# Side-chain preferences of a nanobody against a HIRAN domain protein

A loop phenylalanine, met by three side chains of the starting nanobody, is the most distinctive residue of this site on a putative HIRAN domain containing protein from a viral metagenome. All structures and binding effects described here are inferred by computation, not observed in experiments.

Target sequence: MVEERKALYEFHVAGVQHHKLHTCIEEIKVGDILTLTSEPTNRFDPNAVRVEFESINQDSGIMLGYVPAAKGDYSTKVSAAMMTRRLRCEVLELNPEAKTWEQLKVGIFDEDEVPPGN

Starting nanobody (VHH) sequence: DVQLVESGGGLVNPGGSLRLSCAASGRTFSDLSMGWFRQAPGKEREFVVAINPKGYTSDAVSLEGRFTISRDNAKNTVYLQINSLRPEDTAVYYCASNEGRFSGGYFDEQDIDYWGQGTLVTVSS

Predicted complex (target, then binder):
């Protein structure tokens, strides 16, 4: 792939063991687009961003986890970027047998970048 | 670097209570998130309870609220109060800290920057 489509950020989704990834991990595919939703009322992280899966089989989004706040400070970076850009959250890796903090890796892309000259 | 030193472990009777202490040094304590993990014999280390710099706390639901964390910024110390002790609470208890925030309210092991060496709590059966 041409380098002009590099992710702004890549990270593993945090807290998946506390949410519903286990109910839909077999439905999710690499390349799927996930929904990012700011959670400014979060008492522990005012920059918290929820990561949700929009299942064809359900009426509402499935909460998967959070953009990580520790190491890398991604919740701050992503929440700030969401204020000025349209972001795309794409599944990069799924590892159901891995440790919970390694099960779901995503890339954050800027939707407003010039598309490839395809 | 931050150094964490736990104390207060020992042998206790079932139904009793115990308070563990963790003294921190090195960095500004008031900026740290602090917490406790434990590792029982033959089991993986598990989250117990944590407190962020603003004093908000999070605890493992499976522990039924028997574990309470508090912090004393003047003494650079965090405490773990363990009530209604049970034999299954026998474990090495580790003080833990990170320089960031809870990811979505979680104090997960992969995000820990500093660990203590642990203090053993044994609940007699």
């Amino acid at each position: 792939m041409v380098e002009e489509r590099k992710a702004l950020y890549e990270f593993h989704v945090a807290g998946v063991q506390h949410h519903k990834l286990h109910t839909c991990i077999e439905e999710i595919k690499v390349g799927d687009i996930l929904t990012l939703t700011s959670e400014p009322t979060n008492r522990f992280d005012p920059n918290a961003v929820r990561v949700e899966f929009e299942s064809i089989n359900q009426d509402s989004g499935i909460m998967l986890g959070y953009v990580p706040a520790a190491k890398g400070d991604y919740s701050t970076k992503v929440s700030a970027a969401m204020m000025t850009r349209r972001l795309r959250c794409e599944v990069l890796e799924l590892n159901p047998e891995a440790k919970t903090w390694e099960q779901l890796k995503v890339g954050i892309f800027d939707e407003d970048e010039v598309p490839p000259g395809n | 670097d931050v150094q964490l030193v736990e104390s207060g472990g020992g042998l206790v009777n079932p139904g009793g209570s115990l308070r563990l202490s963790c003294a921190a040094s090195g960095r500004t304590f008031s900026d740290l998130s602090m917490g406790w993990f434990r590792q029982a014999p033959g089991k993986e280390r598990e989250f117990v309870v944590a407190i962020n710099p603003k004093g908000y706390t999070s605890d493992a639901v499976s522990l039924e609220g028997r574990f309470t964390i508090s912090r004393d910024n003047a003494k650079n110390t965090v405490y773990l109060q363990i009530n209604s002790l049970r034999p299954e609470d026998t474990a090495v208890y580790y003080c833990a800290s990170n320089e960031g925030r809870f990811s979505g309210g979680y104090f997960d092991e992969q995000d820990i920057d500093y660990w203590g060496q642990g203090t053993l709590v044994t609940v007699s059966s």

Numbering runs sequentially along each chain and follows no antibody scheme. The phenylalanine is target Phe44, which meets the binder's CDR2 and CDR3 loops. CDR3 also reaches target residues around His18, Pro68 and Trp101. Each mutant is made from, and compared with, the best design so far, called the incumbent.

## 1. Alanine in place of Gly104

Gly104, in the binder's CDR3, only grazes target Asn42 and Tyr66. Alanine here is predicted to destabilize the complex, and the starting design remains the incumbent. The mutant has no reliable pose, but even a methyl group may crowd the loop or disfavor a backbone conformation open to glycine.

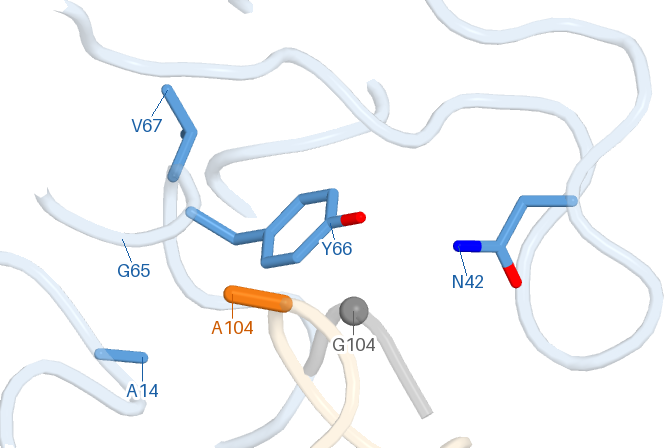
Alanine (orange) in place of Gly104 (gray), laid onto the incumbent's pose, with target residues including Asn42 and Tyr66 in blue. Only one of the repeated predictions is pictured each time, with dashes for its possible hydrogen bonds; some don't hold up in repeat predictions, and the text doesn't count them.

## 2. Tyrosine in place of Gly104

An aromatic ring replaces the same glycine beside target Asn42 and Tyr66. The predicted effect is destabilizing, and the mutation is dropped. No dependable binding geometry emerges, which suggests that possible stacking with target Tyr66 cannot repay the loss of glycine.

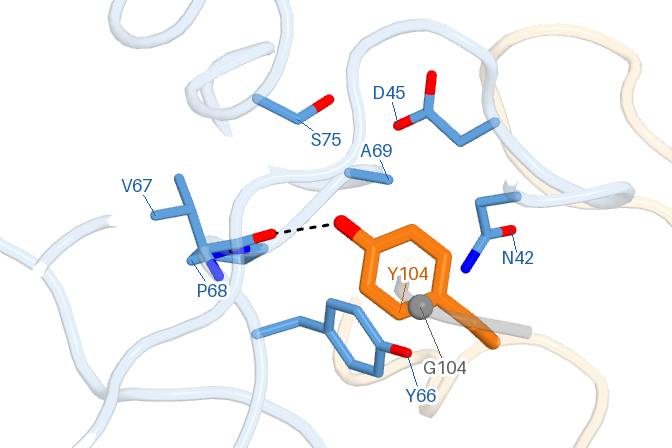
Tyrosine in place of Gly104, with target Asn42, Asp45, Tyr66 and Pro68.

## 3. Histidine in place of Gln110

Gln110 of CDR3 rests against target Trp101. Histidine is predicted to leave the stability of the complex about unchanged, so glutamine stays. The imidazole also lies against the tryptophan, and either flat, polar group probably covers the indole adequately.

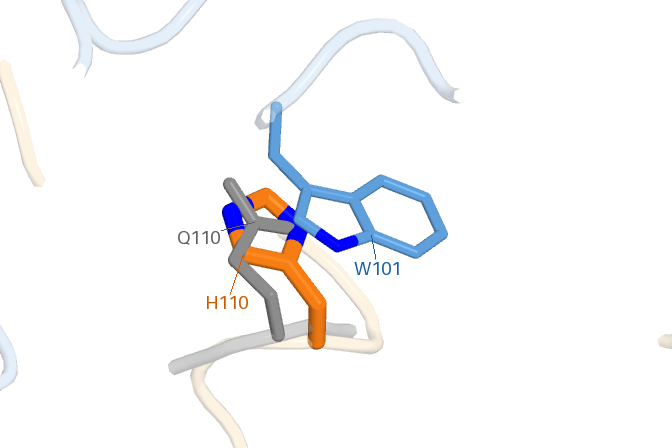
Histidine in place of Gln110, beside target Trp101.

## 4. Aspartate in place of Gly104

This mutation puts a short acidic side chain where binder Gly104 brushes target Asn42 and Tyr66. It is predicted to destabilize the complex and is not kept. The mutant cannot be placed with confidence; the cost of desolvating a carboxylate may add to that of losing glycine.

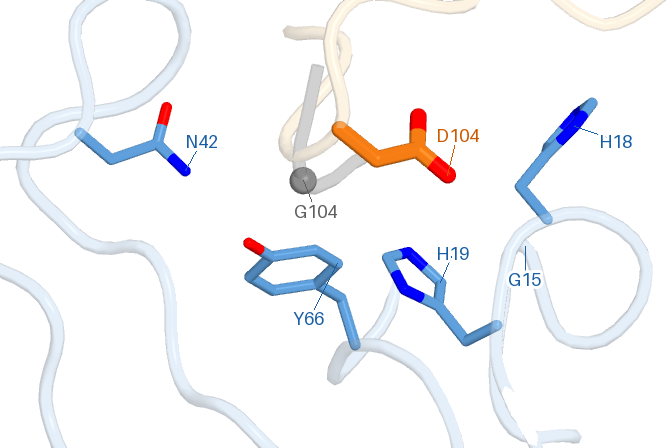
Aspartate in place of Gly104, with target His18, His19, Asn42 and Tyr66.

## 5. Glutamate in place of Gln110

Glutamate keeps the shape of binder Gln110, which contacts target Trp101, but adds a negative charge. The complex is predicted to be destabilized, and the incumbent stands. No trustworthy pose is available, but charge is the likely cause, since a carboxylate gives up water less readily than glutamine or neutral histidine.

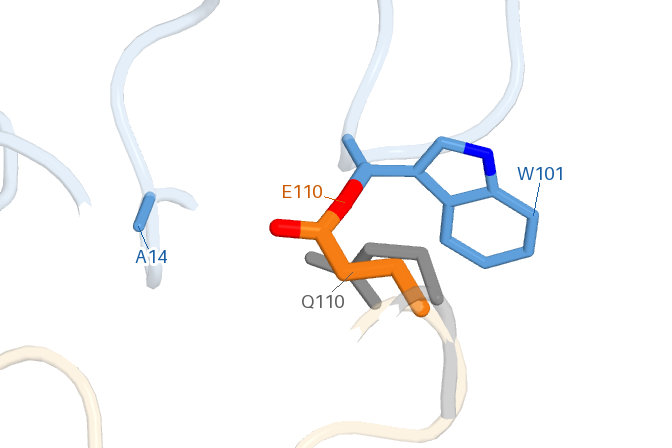
Glutamate in place of Gln110, with target Ala14 and Trp101.

## 6. Threonine in place of Tyr106

Tyr106 of CDR3 lies against target Gly15, His18, His19 and Tyr66 and forms a hydrogen bond with His19. With threonine, predicted stability is much the same, and tyrosine is retained. Threonine reaches only Gly15 and His18, but binder Asp108 gains a hydrogen bond to the target Gly15 backbone, and binder Glu109 settles against target Trp101. These gains may offset the missing ring.

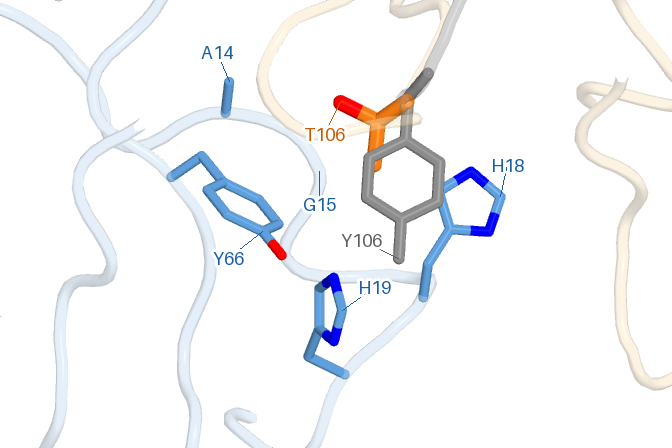
Threonine in place of Tyr106, with target Gly15, His18, His19 and Tyr66.

## 7. Glycine in place of Arg101

Binder Arg101, in CDR3, lies along target Asp45, forms salt bridges with Asp45 and Asp73, and hydrogen-bonds to Thr76. Removing its side chain is predicted to destabilize the complex, so arginine stays. The mutant finds no convincing pose, plausibly because the two target carboxylates lose their positive partner and the loop becomes more flexible.

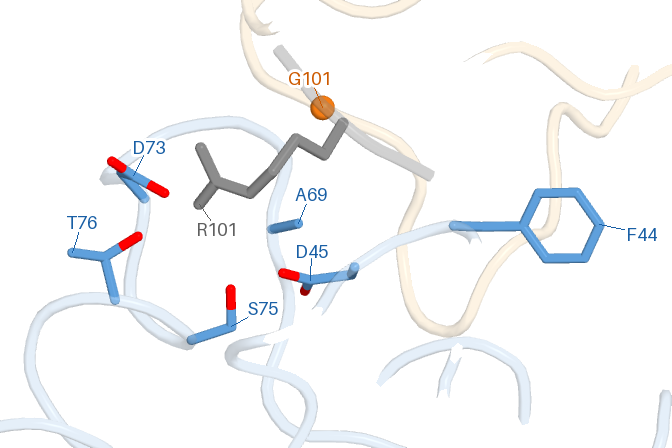
Glycine in place of Arg101, with target Asp45, Asp73 and Thr76.

## 8. Threonine in place of Ser58

Ser58 of CDR2 sits against target Phe44. Threonine is predicted to stabilize the complex, and this mutant becomes the incumbent. The Phe44 contact persists, and the backbone of binder Gly104 gains a hydrogen bond to target Asn42. The added methyl group probably suits the nonpolar ring, although the new hydrogen bond may contribute too.

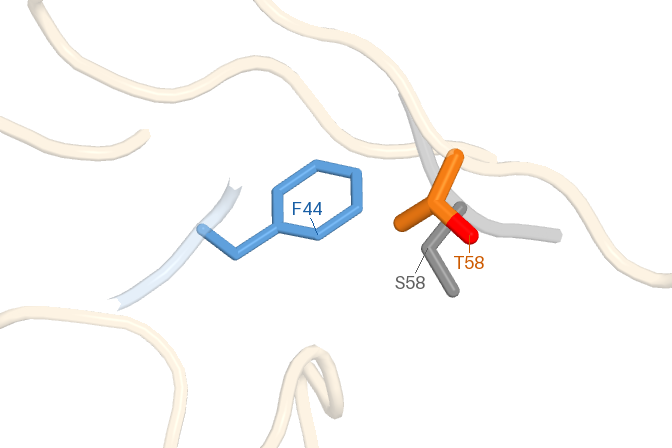
Threonine in place of Ser58, beside target Phe44.

## 9. Leucine in place of Asp108

In the incumbent, Asp108 of CDR3 hydrogen-bonds to target Gln17 and His18. The exchange for leucine is predicted to stabilize the complex and is carried forward with Thr58. Leucine only skims target Ala14, Gly15, Gln17 and His18, and binder Ser103 loses a hydrogen bond to the target Ala70 backbone. These contacts do not explain the gain, though an uncharged side chain may be cheaper to desolvate beside Ala14 and Gly15.

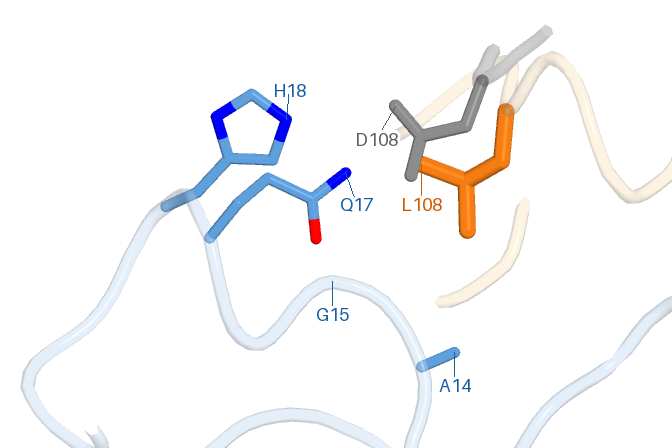
Leucine in place of Asp108, with target Ala14, Gly15, Gln17 and His18.

## 10. Methionine in place of Phe102

Phe102 of CDR3 makes an aromatic contact with target Phe44. Methionine brings a predicted stabilization and joins Thr58 and Leu108 in the incumbent. It touches the same partner, so the contacts give no clear reason; a flexible thioether chain may fit around Phe44 more easily than a rigid ring.

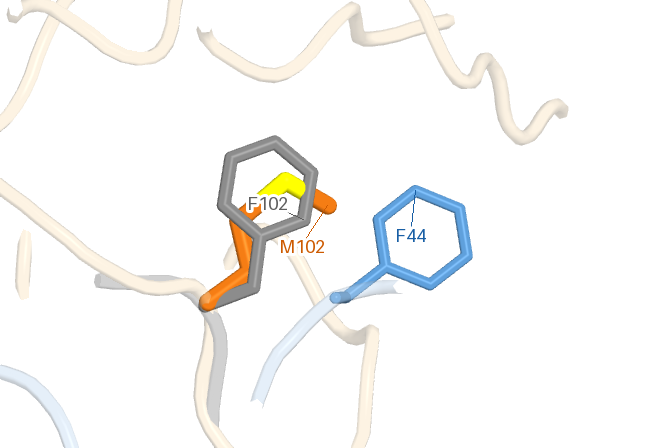
Methionine in place of Phe102, beside target Phe44.

## 11. Tyrosine in place of Leu108

Binder Leu108 now rests against target Ala14 and Gly15. Tyrosine is predicted to destabilize the complex strongly, and leucine is kept. The ring preserves both contacts and adds a hydrogen bond to the Gly15 backbone, while binder Glu109 meets target Trp101. However, binder Tyr106 loses its hydrogen bond to target His19 and its packing with Tyr66. The bulkier residue may shift the loop more broadly, since threonine at 106 gives up those same contacts without a net predicted penalty.

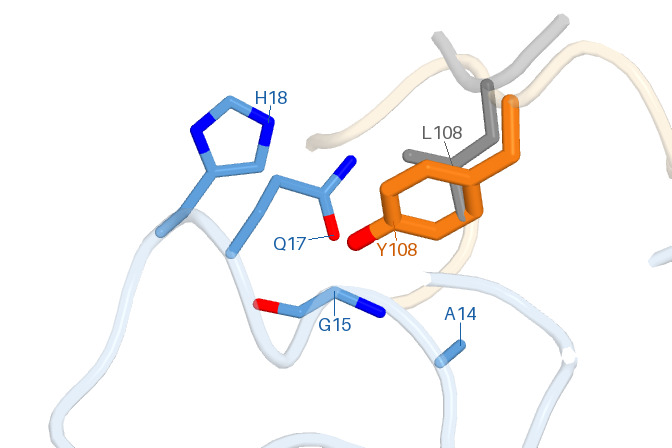
Tyrosine in place of Leu108, with target Ala14, Gly15, Gln17 and His18.

## 12. Aspartate in place of Gly104

Aspartate is introduced again, now with the backbone of binder Gly104 hydrogen-bonded to target Asn42. A large destabilization is predicted, and the incumbent is unchanged. No reliable pose results, but a side chain may distort the turn that presents this backbone to the target.

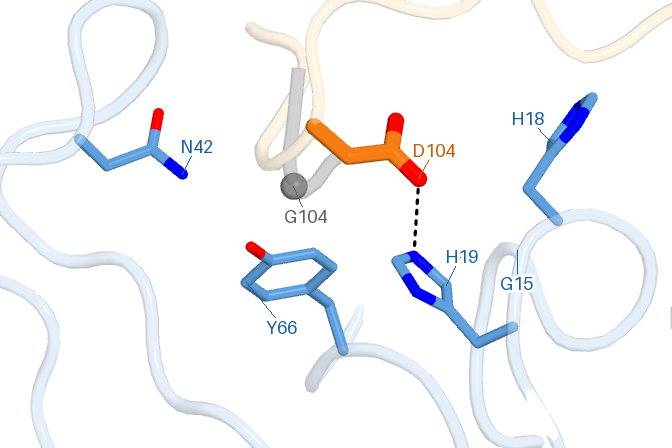
Aspartate in place of Gly104, with target Gly15, His18, His19, Asn42 and Tyr66.

## 13. Leucine in place of Gly104

Leucine brings a nonpolar side chain to the binder position whose backbone bonds to target Asn42. It is predicted to destabilize the complex severely and is discarded. Its binding geometry is uncertain. With small, aromatic, acidic and aliphatic replacements all disfavored, limited space or backbone conformation is a likelier cause than polarity.

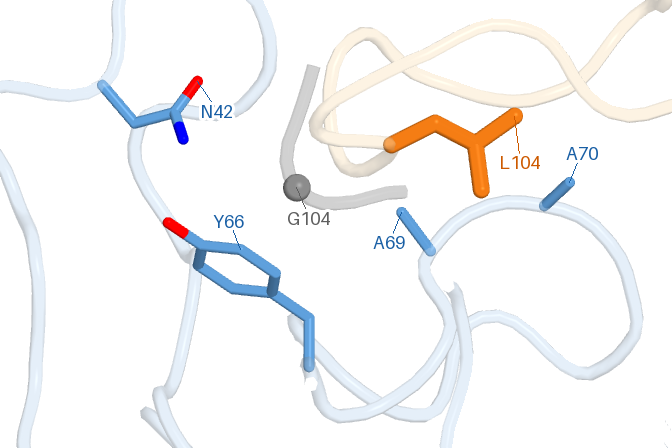
Leucine in place of Gly104, laid onto the incumbent's pose, with target Asn42, Tyr66, Ala69 and Ala70.

## 14. Tryptophan in place of Asp111

Asp111 of CDR3 lies against target Ala70. With tryptophan the complex is predicted to be greatly destabilized, so aspartate remains. The mutant cannot be positioned reliably. The indole may be too large, and the loss of negative charge near target Lys71 may also matter.

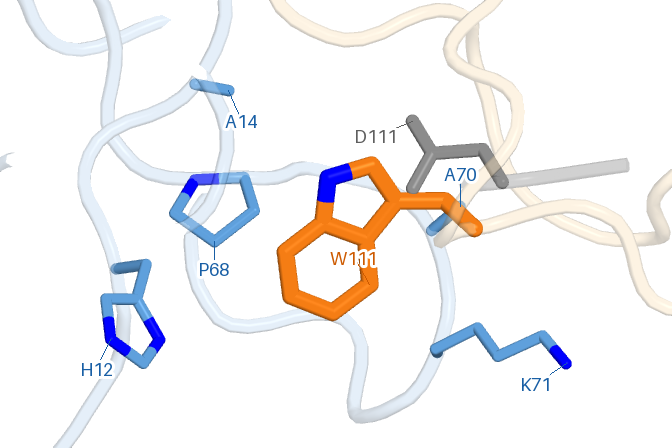
Tryptophan in place of Asp111, with target Pro68, Ala70 and Lys71.

## 15. Glycine in place of Tyr56

Tyr56 of CDR2 covers target Arg43 and Phe44. Glycine is predicted to destabilize the complex and is not adopted. It makes only glancing contact with either residue, suggesting that the broad tyrosine ring supplies useful packing against this target loop.

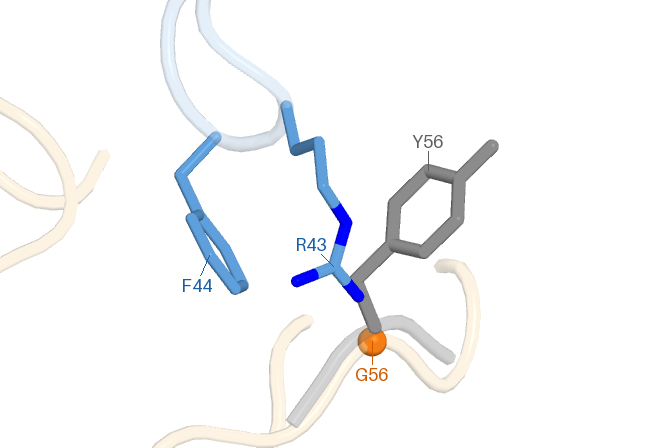
Glycine in place of Tyr56, with target Arg43 and Phe44.

## 16. Tryptophan in place of Ser103

Ser103 of CDR3 nestles against target Pro68 and hydrogen-bonds to the Ala69 backbone. The prediction for tryptophan is a sharp destabilization, and serine stays. No credible pose is found. A small hydroxyl side chain can approach the target backbone closely, whereas an indole probably forces the surfaces apart.

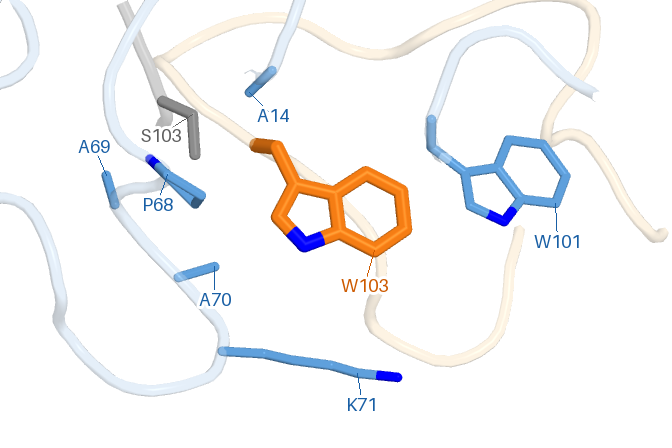
Tryptophan in place of Ser103, with target Pro68, Ala69, Ala70 and Lys71.

## 17. Valine in place of Thr57

Thr57 of CDR2 has only marginal contact with target Phe44. Valine is predicted neither to stabilize nor to destabilize the complex appreciably, and threonine is retained. Valine's contact is just as slight, so exchanging a hydroxyl for a methyl group probably changes little that the target encounters.

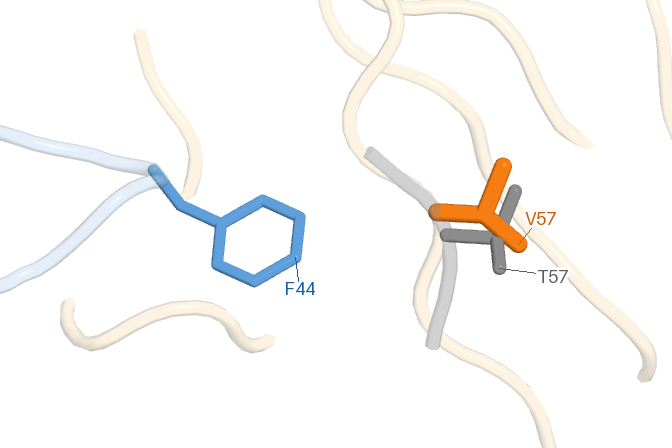
Valine in place of Thr57, near target Phe44.

## 18. Serine in place of Asp111

Serine shortens and neutralizes the binder side chain that contacts target Ala70. This is predicted to destabilize the complex, and the incumbent stands. Serine only brushes target Ala70 and Lys71. Together with the tryptophan mutant, this suggests that aspartate's size, its charge near the lysine, or both suit the position.

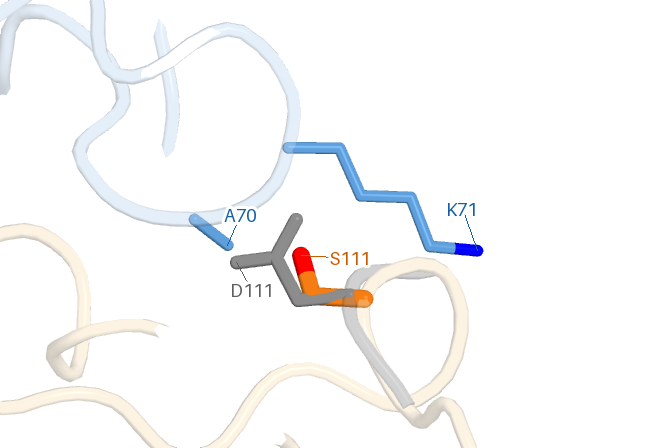
Serine in place of Asp111, with target Ala70 and Lys71.

## The final design and what the target favors

The best design carries threonine in place of Ser58, methionine in place of Phe102 and leucine in place of Asp108. It is predicted to form a far more stable complex than the starting nanobody, and its interface is modelled with moderate confidence.

Final nanobody sequence: DVQLVESGGGLVNPGGSLRLSCAASGRTFSDLSMGWFRQAPGKEREFVVAINPKGYTTDAVSLEGRFTISRDNAKNTVYLQINSLRPEDTAVYYCASNEGRMSGGYFLEQDIDYWGQGTLVTVSS

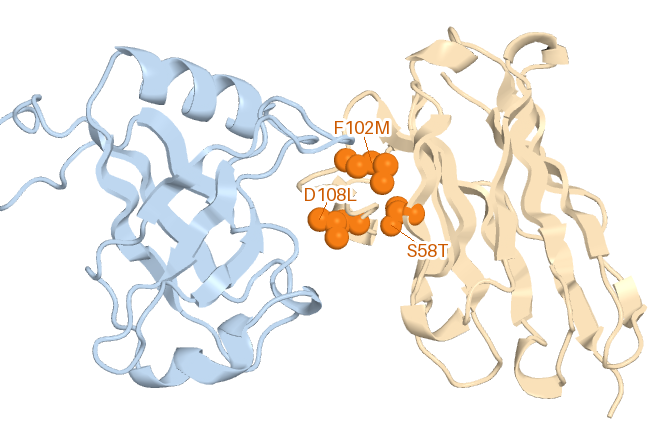
The whole final complex, with the target in pale blue, the binder in pale orange and the side chains that differ from the start as orange spheres.

The predictions favor surrounding target Phe44 with a ring at binder position 56, threonine at 58 and flexible, nonpolar methionine at 102. Binder Asn52 also meets Phe44 and hydrogen-bonds to the target Arg43 backbone, and binder Asp113 forms a salt bridge with target Lys71, although neither is tested by mutation.

In CDR3, they favor arginine at 101 to pair with target Asp45 and Asp73 and hydrogen-bond to Ser75 and Thr76. Small serine at 103 suits the target Ala69 backbone, and glycine at 104 offers its own backbone to target Asn42. Leucine is preferred at 108 beside target Ala14 and Gly15, glutamine or histidine at 110 against target Trp101, and aspartate at 111 by target Ala70. Binder position 106 accepts tyrosine or threonine in the starting design, and 57 accepts threonine or valine.

In the binder, the predictions argue against replacing Gly104, placing bulky aromatics at 103, 108 or 111, putting a negative charge at 110, or trimming back Tyr56, Arg101 or Asp111.